# Nanobody substitutions at the interface with a PqqD family chaperone

The target was a PqqD family chaperone of lasso peptide biosynthesis from Actinomycetes, and the sequence used may represent a single domain of the protein. Its binding site lay across a set of β-strands and extended onto a neighbouring helix.

Target sequence: MTRLRSDIACCPTDEGMVLLDERNGRYWQLNATGATVLQALLDGAGPQQIADRLAATRPVPRDRAAADVTALLDRLTRCGLVVDAP

The binder was a 122-residue nanobody (VHH) with this starting sequence: EVQLVESGGGLVQPGRSLTLSCAASGFTVSTNNMGWYRQAPGKQRELVAAIIAGVIIYADSVKGRFTISRDNAKNSIYLQMNSLRPEDTALYYCALALPIRSGGLSSFEFYWGQGTQVTVSS

Predicted complex (target, then binder):
Amino acid sequence: MTRLRSDIACCPTDEGMVLLDERNGRYWQLNATGATVLQALLDGAGPQQIADRLAATRPVPRDRAAADVTALLDRLTRCGLVVDAP
Amino acid sequence: EVQLVESGGGLVQPGRSLTLSCAASGFTVSTNNMGWYRQAPGKQRELVAAIIAGVIIYADSVKGRFTISRDNAKNSIYLQMNSLRPEDTALYYCALALPIRSGGLSSFEFYWGQGTQVTVSS
Repeated sequence: MTRLRSDIACCPTDEGMVLLDERNGRYWQLNATGATVLQALLDGAGPQQIADRLAATRPVPRDRAAADVTALLDRLTRCGLVVDAP
Repeated sequence: EVQLVESGGGLVQPGRSLTLSCAASGFTVSTNNMGWYRQAPGKQRELVAAIIAGVIIYADSVKGRFTISRDNAKNSIYLQMNSLRPEDTALYYCALALPIRSGGLSSFEFYWGQGTQVTVSS
């Protein structure tokens, strides 16, 4: 189950979201699609469910959507923004 | 070439106010992510306030006391610091944050000024 690290703050913007890492003095910007994917992950959806949703609502092949979701989750994890909670 | 020049620091008594200025050249402040950071001796540099994608963000320790703003005609940003405390003592940096694209998530490359010292002491 994916969750934000406890000291990461979310700030919605007109076209996405800003994530603030106060511990390291960094911030990150998600575009609209990235913010949608992150919110779905935090709501408990799996990457495959999210890929299915993206492919159903956008002109993108399901395999491309799945790869994009997996890549985004991997980068969120590597940047220390999300953690895998039991 | 990107340049950031901070000014307005000084020695002040607790409870007093200061306004910091950051004059920018080589880019337009109105269309870029910018902020103020500070570093006390022996500590890590920390965020104070930022304007990111049109949203203003403050560190919890300064909320209600500090205000970030910008003046597009002067290509500058400001930090109004009210009710100053000794723990606000630090070297204050202006920063430009340029996005590094990465498929829906952007990190930032930072450009820093040289800093302006704020010392809050009796």

Residues are numbered sequentially along each chain, without an antibody numbering scheme. All structures and binding outcomes described here were computed, not measured.

In the starting model, the binder's CDR3 made backbone hydrogen bonds with target Gln29 and Asn31. Binder Ile52, Ala97, Phe108 and Phe110 gathered around target Tyr27, while binder Leu105 lay among target Trp28, Leu30, Arg75, Leu76 and Leu81. Each design was built from the best one so far, called the incumbent, and compared with it.

Design 1. The A97V variant was predicted to bind the target far less strongly than the incumbent. Binder Ala97, at the base of CDR3, had rested against target Tyr27, and with valine the complex could not be modelled with confidence. There were thus no new contacts to interpret, but a β-branched side chain may have been too large for a space that suited a methyl group. Ala97 was kept.

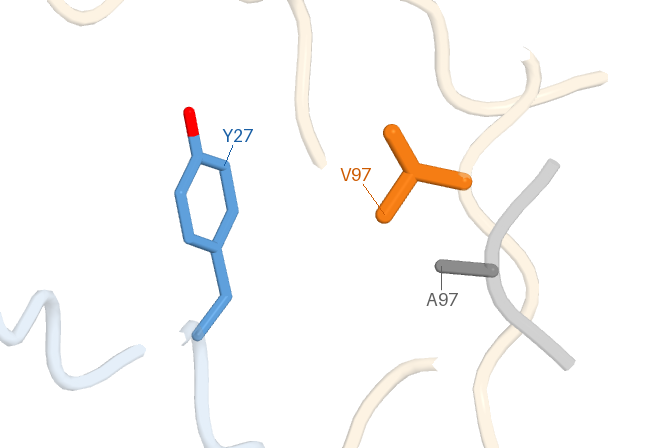
Close-up of A97V, with the old side chain in gray, the new one in orange and target Tyr27 in blue. These views use one predicted model apiece and draw its polar contacts as dashes; a bond that most other predictions lack is treated as absent in the text.

Design 2. In terms of predicted binding, Y58D left the binder about on par with the incumbent. Tyr58 in the binder's CDR2 had only grazed target Glu22, and aspartate made similarly marginal contact with target Leu20 and Glu22. The position was probably too peripheral for the lost ring or the added negative charge to matter much. The substitution was not carried forward.

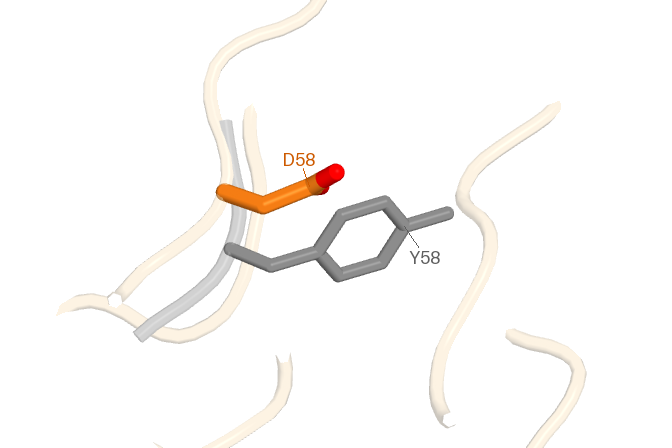
Close-up of Y58D, with no target residue near enough to be drawn.

Design 3. With G104F, predicted affinity went up. Gly104 in the binder's CDR3 had formed a backbone-to-backbone hydrogen bond with target Asn31. Phenylalanine preserved that bond and laid its ring against Thr33, Gly34, Asp68 and Leu72 on the target's helices. The gain plausibly came from covering a surface that glycine could not reach, without giving up the main-chain pairing. This design became the incumbent.

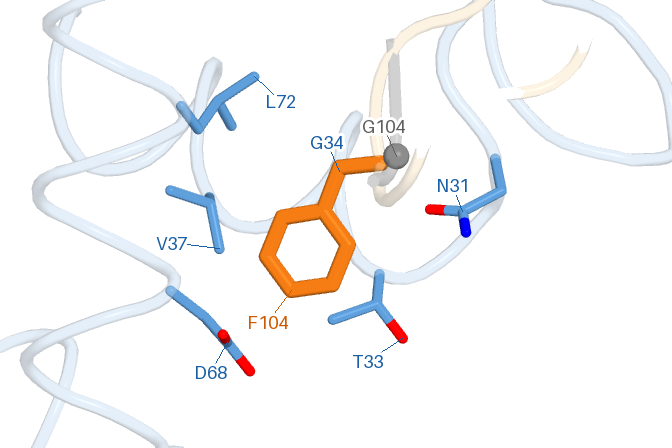
Close-up of G104F with target Asn31, Thr33, Gly34, Val37, Asp68 and Leu72.

Design 4. The P99A variant seemed, by prediction, to bind about as strongly as the incumbent. Proline and alanine at this CDR3 position both made only glancing contact with target Gln29. Proline restricts the backbone and can help set the shape of a loop, but this loop apparently did not depend on that restraint. The binder retained Pro99.

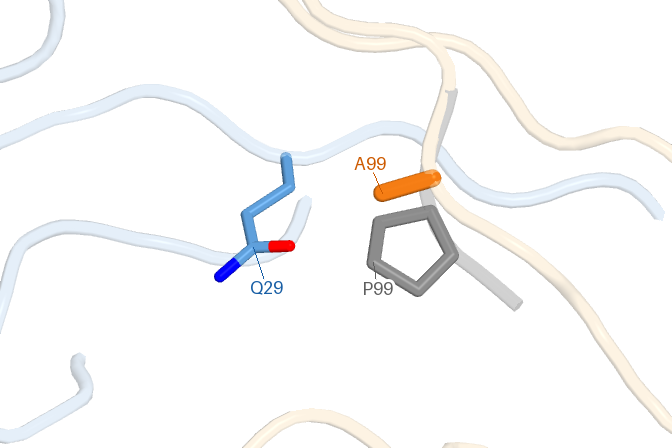
Close-up of P99A with target Gln29.

Design 5. For modelled binding, S106G made the binder inferior to the incumbent. Ser106 in the binder's CDR3 had paired with target Gln29 through the main chain, and glycine did the same. Elsewhere in the loop, however, the backbone hydrogen bond from binder Ser102 to target Arg75 disappeared. Glycine allows many more backbone conformations than serine, so it may have loosened a segment that needed to lie steadily along the target strand. Ser106 stayed.

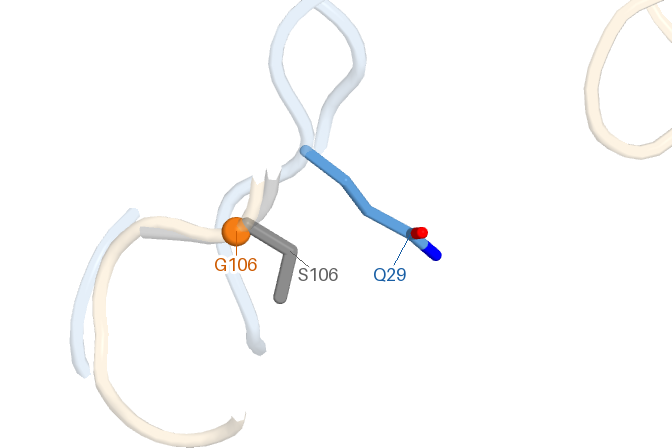
Close-up of S106G with target Gln29.

Design 6. With S102Q, predicted affinity was essentially flat. Ser102 in the binder's CDR3 had hydrogen-bonded to target Arg75 through both backbone and side chain. Glutamine kept these interactions and also leaned against the arginine. The extra contact brought no clear benefit, perhaps because a longer, more flexible side chain costs more to hold in place. The incumbent was unchanged.

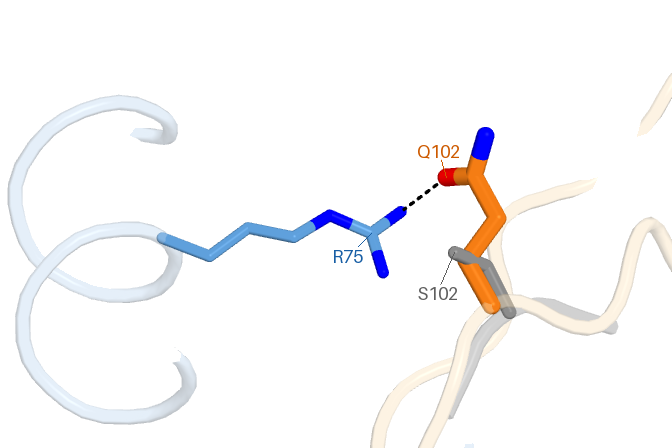
Close-up of S102Q with target Arg75.

Design 7. The L105H variant was expected to bind far less strongly than the incumbent. Leu105 in the binder's CDR3 had nestled among target Trp28, Leu30, Arg75 and Leu76, with a backbone hydrogen bond to Arg75. With histidine, no reliable binding arrangement emerged. This largely hydrophobic pocket between strand and helix probably suited an aliphatic side chain much better than a polar ring whose nitrogens need hydrogen-bond partners. Leu105 was retained.

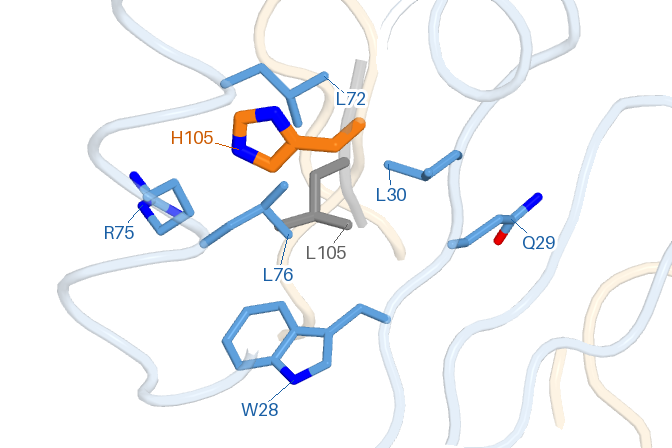
Close-up of L105H with target Trp28, Gln29, Leu30, Leu72, Arg75 and Leu76.

Design 8. In terms of computed binding, S107Y put the binder below the incumbent. Ser107 in the binder's CDR3 had only brushed target Trp28 and Arg75. Tyrosine extended that light contact to target Tyr27 without settling firmly against anything, and binder Leu105 lost its backbone hydrogen bond to target Arg75. The bulky ring may have shifted the loop while offering little in return. The substitution was dropped.

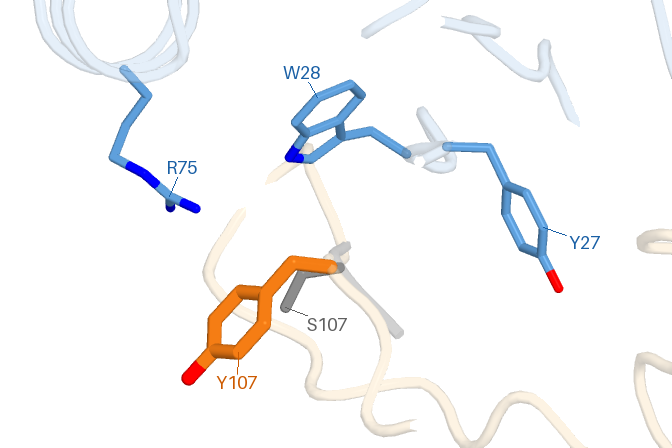
Close-up of S107Y with target Tyr27, Trp28 and Arg75.

Design 9. With F108Y, predicted affinity went down. Phe108 in the binder's CDR3 had lain across target Tyr27, Trp28 and Gln29. Tyrosine kept those contacts and added a hydrogen bond to Gln29, so the contacts alone did not explain the decline. One possibility is that removing water from the hydroxyl cost more than the new bond repaid. Phe108 remained in place.

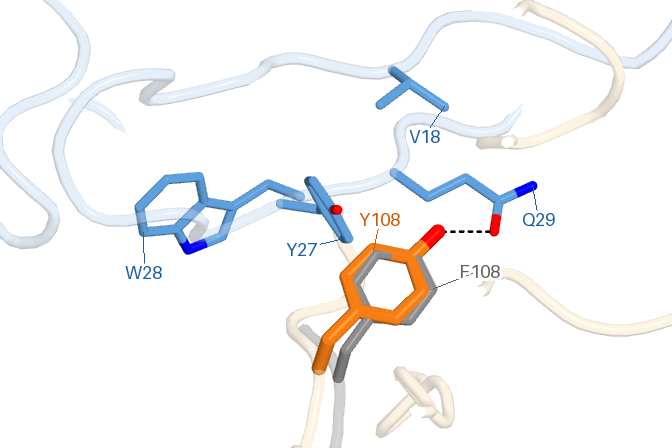
Close-up of F108Y with target Val18, Tyr27, Trp28 and Gln29.

Design 10. The A53L variant appeared in the predictions to bind about as strongly as the incumbent. Ala53 in the binder's CDR2 had touched target Thr13, whereas leucine reached target Val18 and Gln29 instead. The larger side chain seemed to trade one patch of contact for another of similar value. Ala53 was kept.

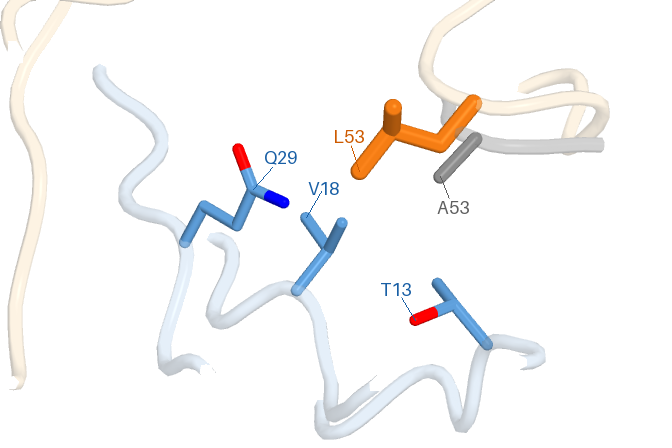
Close-up of A53L with target Thr13, Val18 and Gln29.

Design 11. For predicted binding, V55I made the binder superior to the incumbent. Val55 in the binder's CDR2 had sat against target Cys11 and Thr13, and isoleucine sat against target Thr13 and Val18. Isoleucine keeps the β-branching of valine and adds one carbon, which may have given a closer fit to the nonpolar surface of these strands. This design became the incumbent, carrying V55I/G104F.

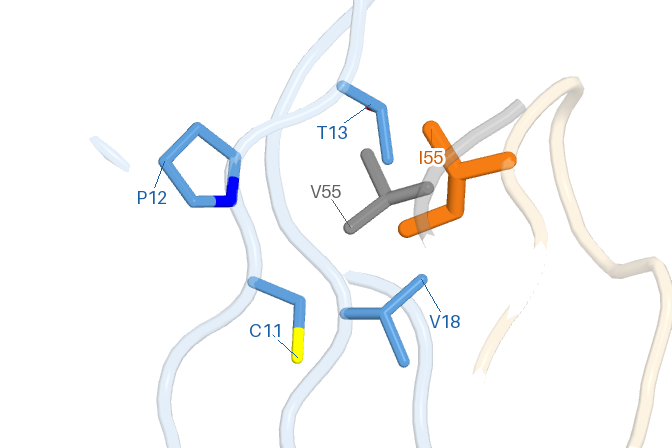
Close-up of V55I with target Cys11, Pro12, Thr13 and Val18.

Design 12. With S106G, now on the V55I/G104F background, predicted affinity fell steeply. The main-chain bond between this CDR3 position and target Gln29 again survived. Binder Gly103 gained a backbone hydrogen bond to target Asn31, but binder Leu105 lost contact with target Trp28. As in design 5, the changes appeared at other positions in the loop, consistent with serine helping to maintain its conformation. The incumbent kept Ser106.

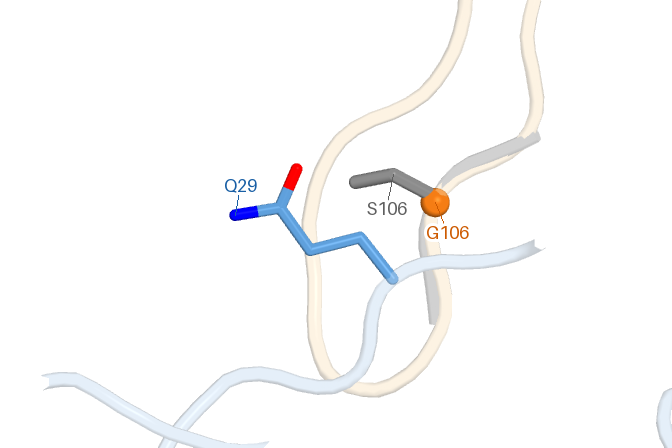
Close-up of S106G beside target Gln29.

Design 13. The L105E variant was predicted to bind much more weakly than the incumbent. Binder Leu105 had occupied the pocket lined by target Trp28, Leu30, Arg75 and Leu76, and the glutamate variant could not be placed on the target with confidence. Although Arg75 offered a potential charge partner, burying a carboxylate among nonpolar side chains is costly. Together with L105H, this suggested that the pocket needed a hydrophobic occupant. The substitution was discarded.

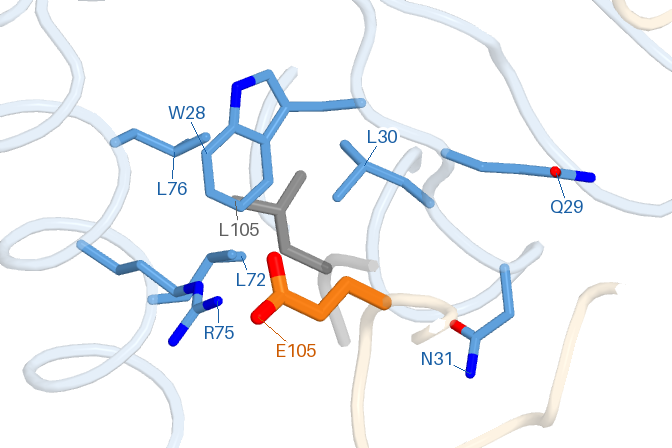
Close-up of L105E with target residues including Trp28, Leu30, Leu72, Arg75 and Leu76.

Design 14. In terms of modelled binding, S102D left the binder roughly level with the incumbent. Binder Ser102 had hydrogen-bonded to target Arg75, while aspartate lay against that arginine and formed a salt bridge. Ion pairs accessible to water often add little, because both charges are already well solvated. Serine, glutamine and aspartate all engaged Arg75 with similar outcomes, so several polar side chains apparently served equally well. Ser102 stayed.

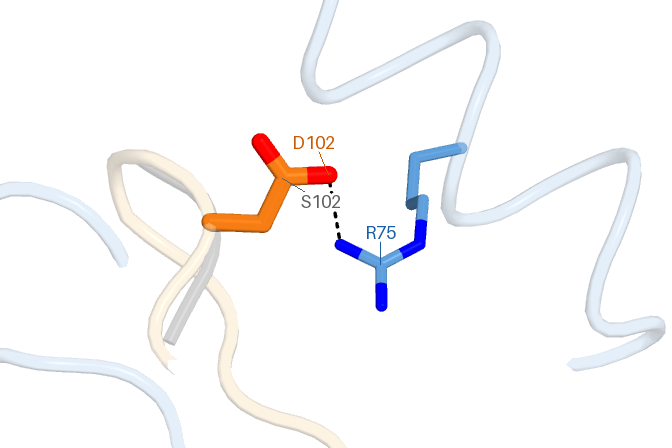
Close-up of S102D with target Arg75.

Design 15. With I57Y, predicted affinity rose. Ile57 in the binder's CDR2 had contacted target Cys11, whereas tyrosine rested on target Leu20. Asn33 in the binder's CDR1 also came into contact with target Tyr27. The broad ring may have fitted the strand surface better, although its direct contribution could not be separated from the change at Asn33. This design became the incumbent, carrying V55I/I57Y/G104F.

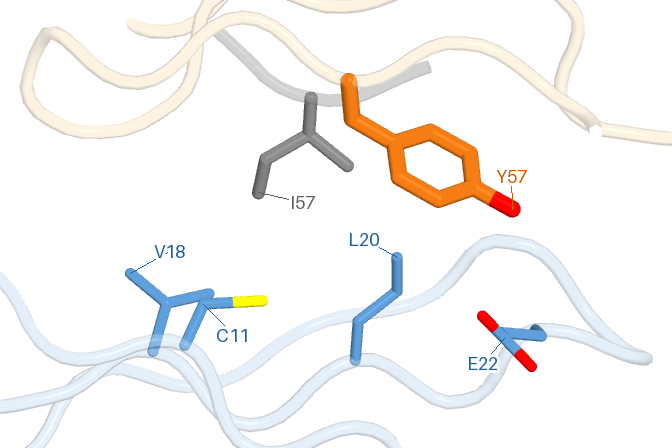
Close-up of I57Y with target Cys11, Val18, Leu20 and Glu22.

Design 16. The F110M variant was computed to bind far less strongly than the incumbent. Phe110 in the binder's CDR3 had pressed against target Arg26 and Tyr27. Methionine reached only Tyr27, and binder Asn33 lost its own contact with that tyrosine. Hydrophobicity alone seemed insufficient here, probably because a flexible chain could not reproduce the flat, rigid surface of the ring. Phe110 was retained.

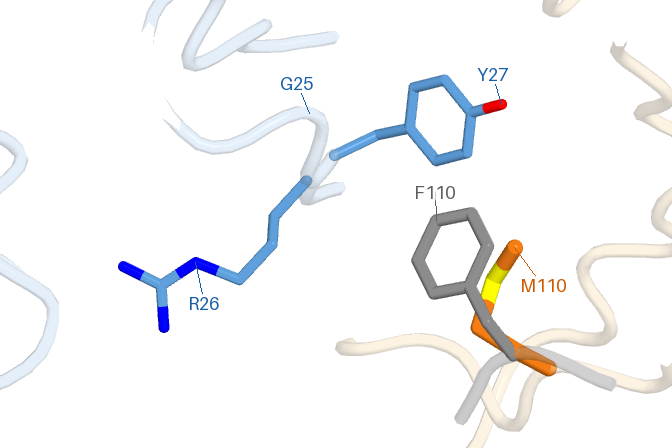
Close-up of F110M with target Gly25, Arg26 and Tyr27.

The best design overall was design 15, V55I/I57Y/G104F. It was predicted to bind far better than the starting nanobody, and its interface was modelled with confidence.

Final sequence: EVQLVESGGGLVQPGRSLTLSCAASGFTVSTNNMGWYRQAPGKQRELVAAIIAGIIYYADSVKGRFTISRDNAKNSIYLQMNSLRPEDTALYYCALALPIRSGFLSSFEFYWGQGTQVTVSS

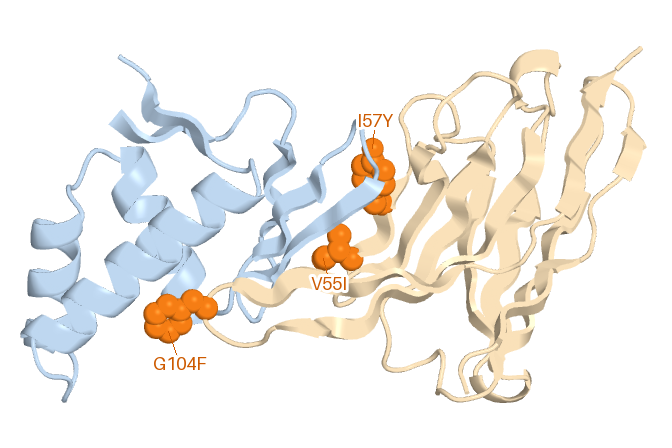
The whole final complex, with the target in pale blue, the binder in pale orange and the V55I/I57Y/G104F side chains as orange spheres.

Against this target, the predictions favored a CDR3 that paired its backbone with target Gln29 and Asn31 and placed nonpolar side chains on the surrounding surface. Binder Phe104 covered the helical patch, and binder Leu105 filled the pocket between strand and helix. Around target Tyr27, the preferred binder residues were a small alanine at 97 and phenylalanines at 108 and 110. In CDR2, the predictions favored isoleucine at 55 against target Thr13 and tyrosine at 57 against target Leu20. Binder Asn33, Tyr37, Leu47 and Ile52 also contacted the strands, but were never varied.

The predictions argued against polar or charged residues at binder position 105, added bulk at 97 or 107, glycine at 106, a ring hydroxyl at 108 and loss of the ring at 110. Binder positions 53, 58, 99 and 102 tolerated the substitutions tried without clear benefit. A new hydrogen bond or salt bridge was not enough to raise predicted affinity, and the favored substitutions all fitted larger hydrophobic or aromatic side chains against the target while leaving the core contacts in place.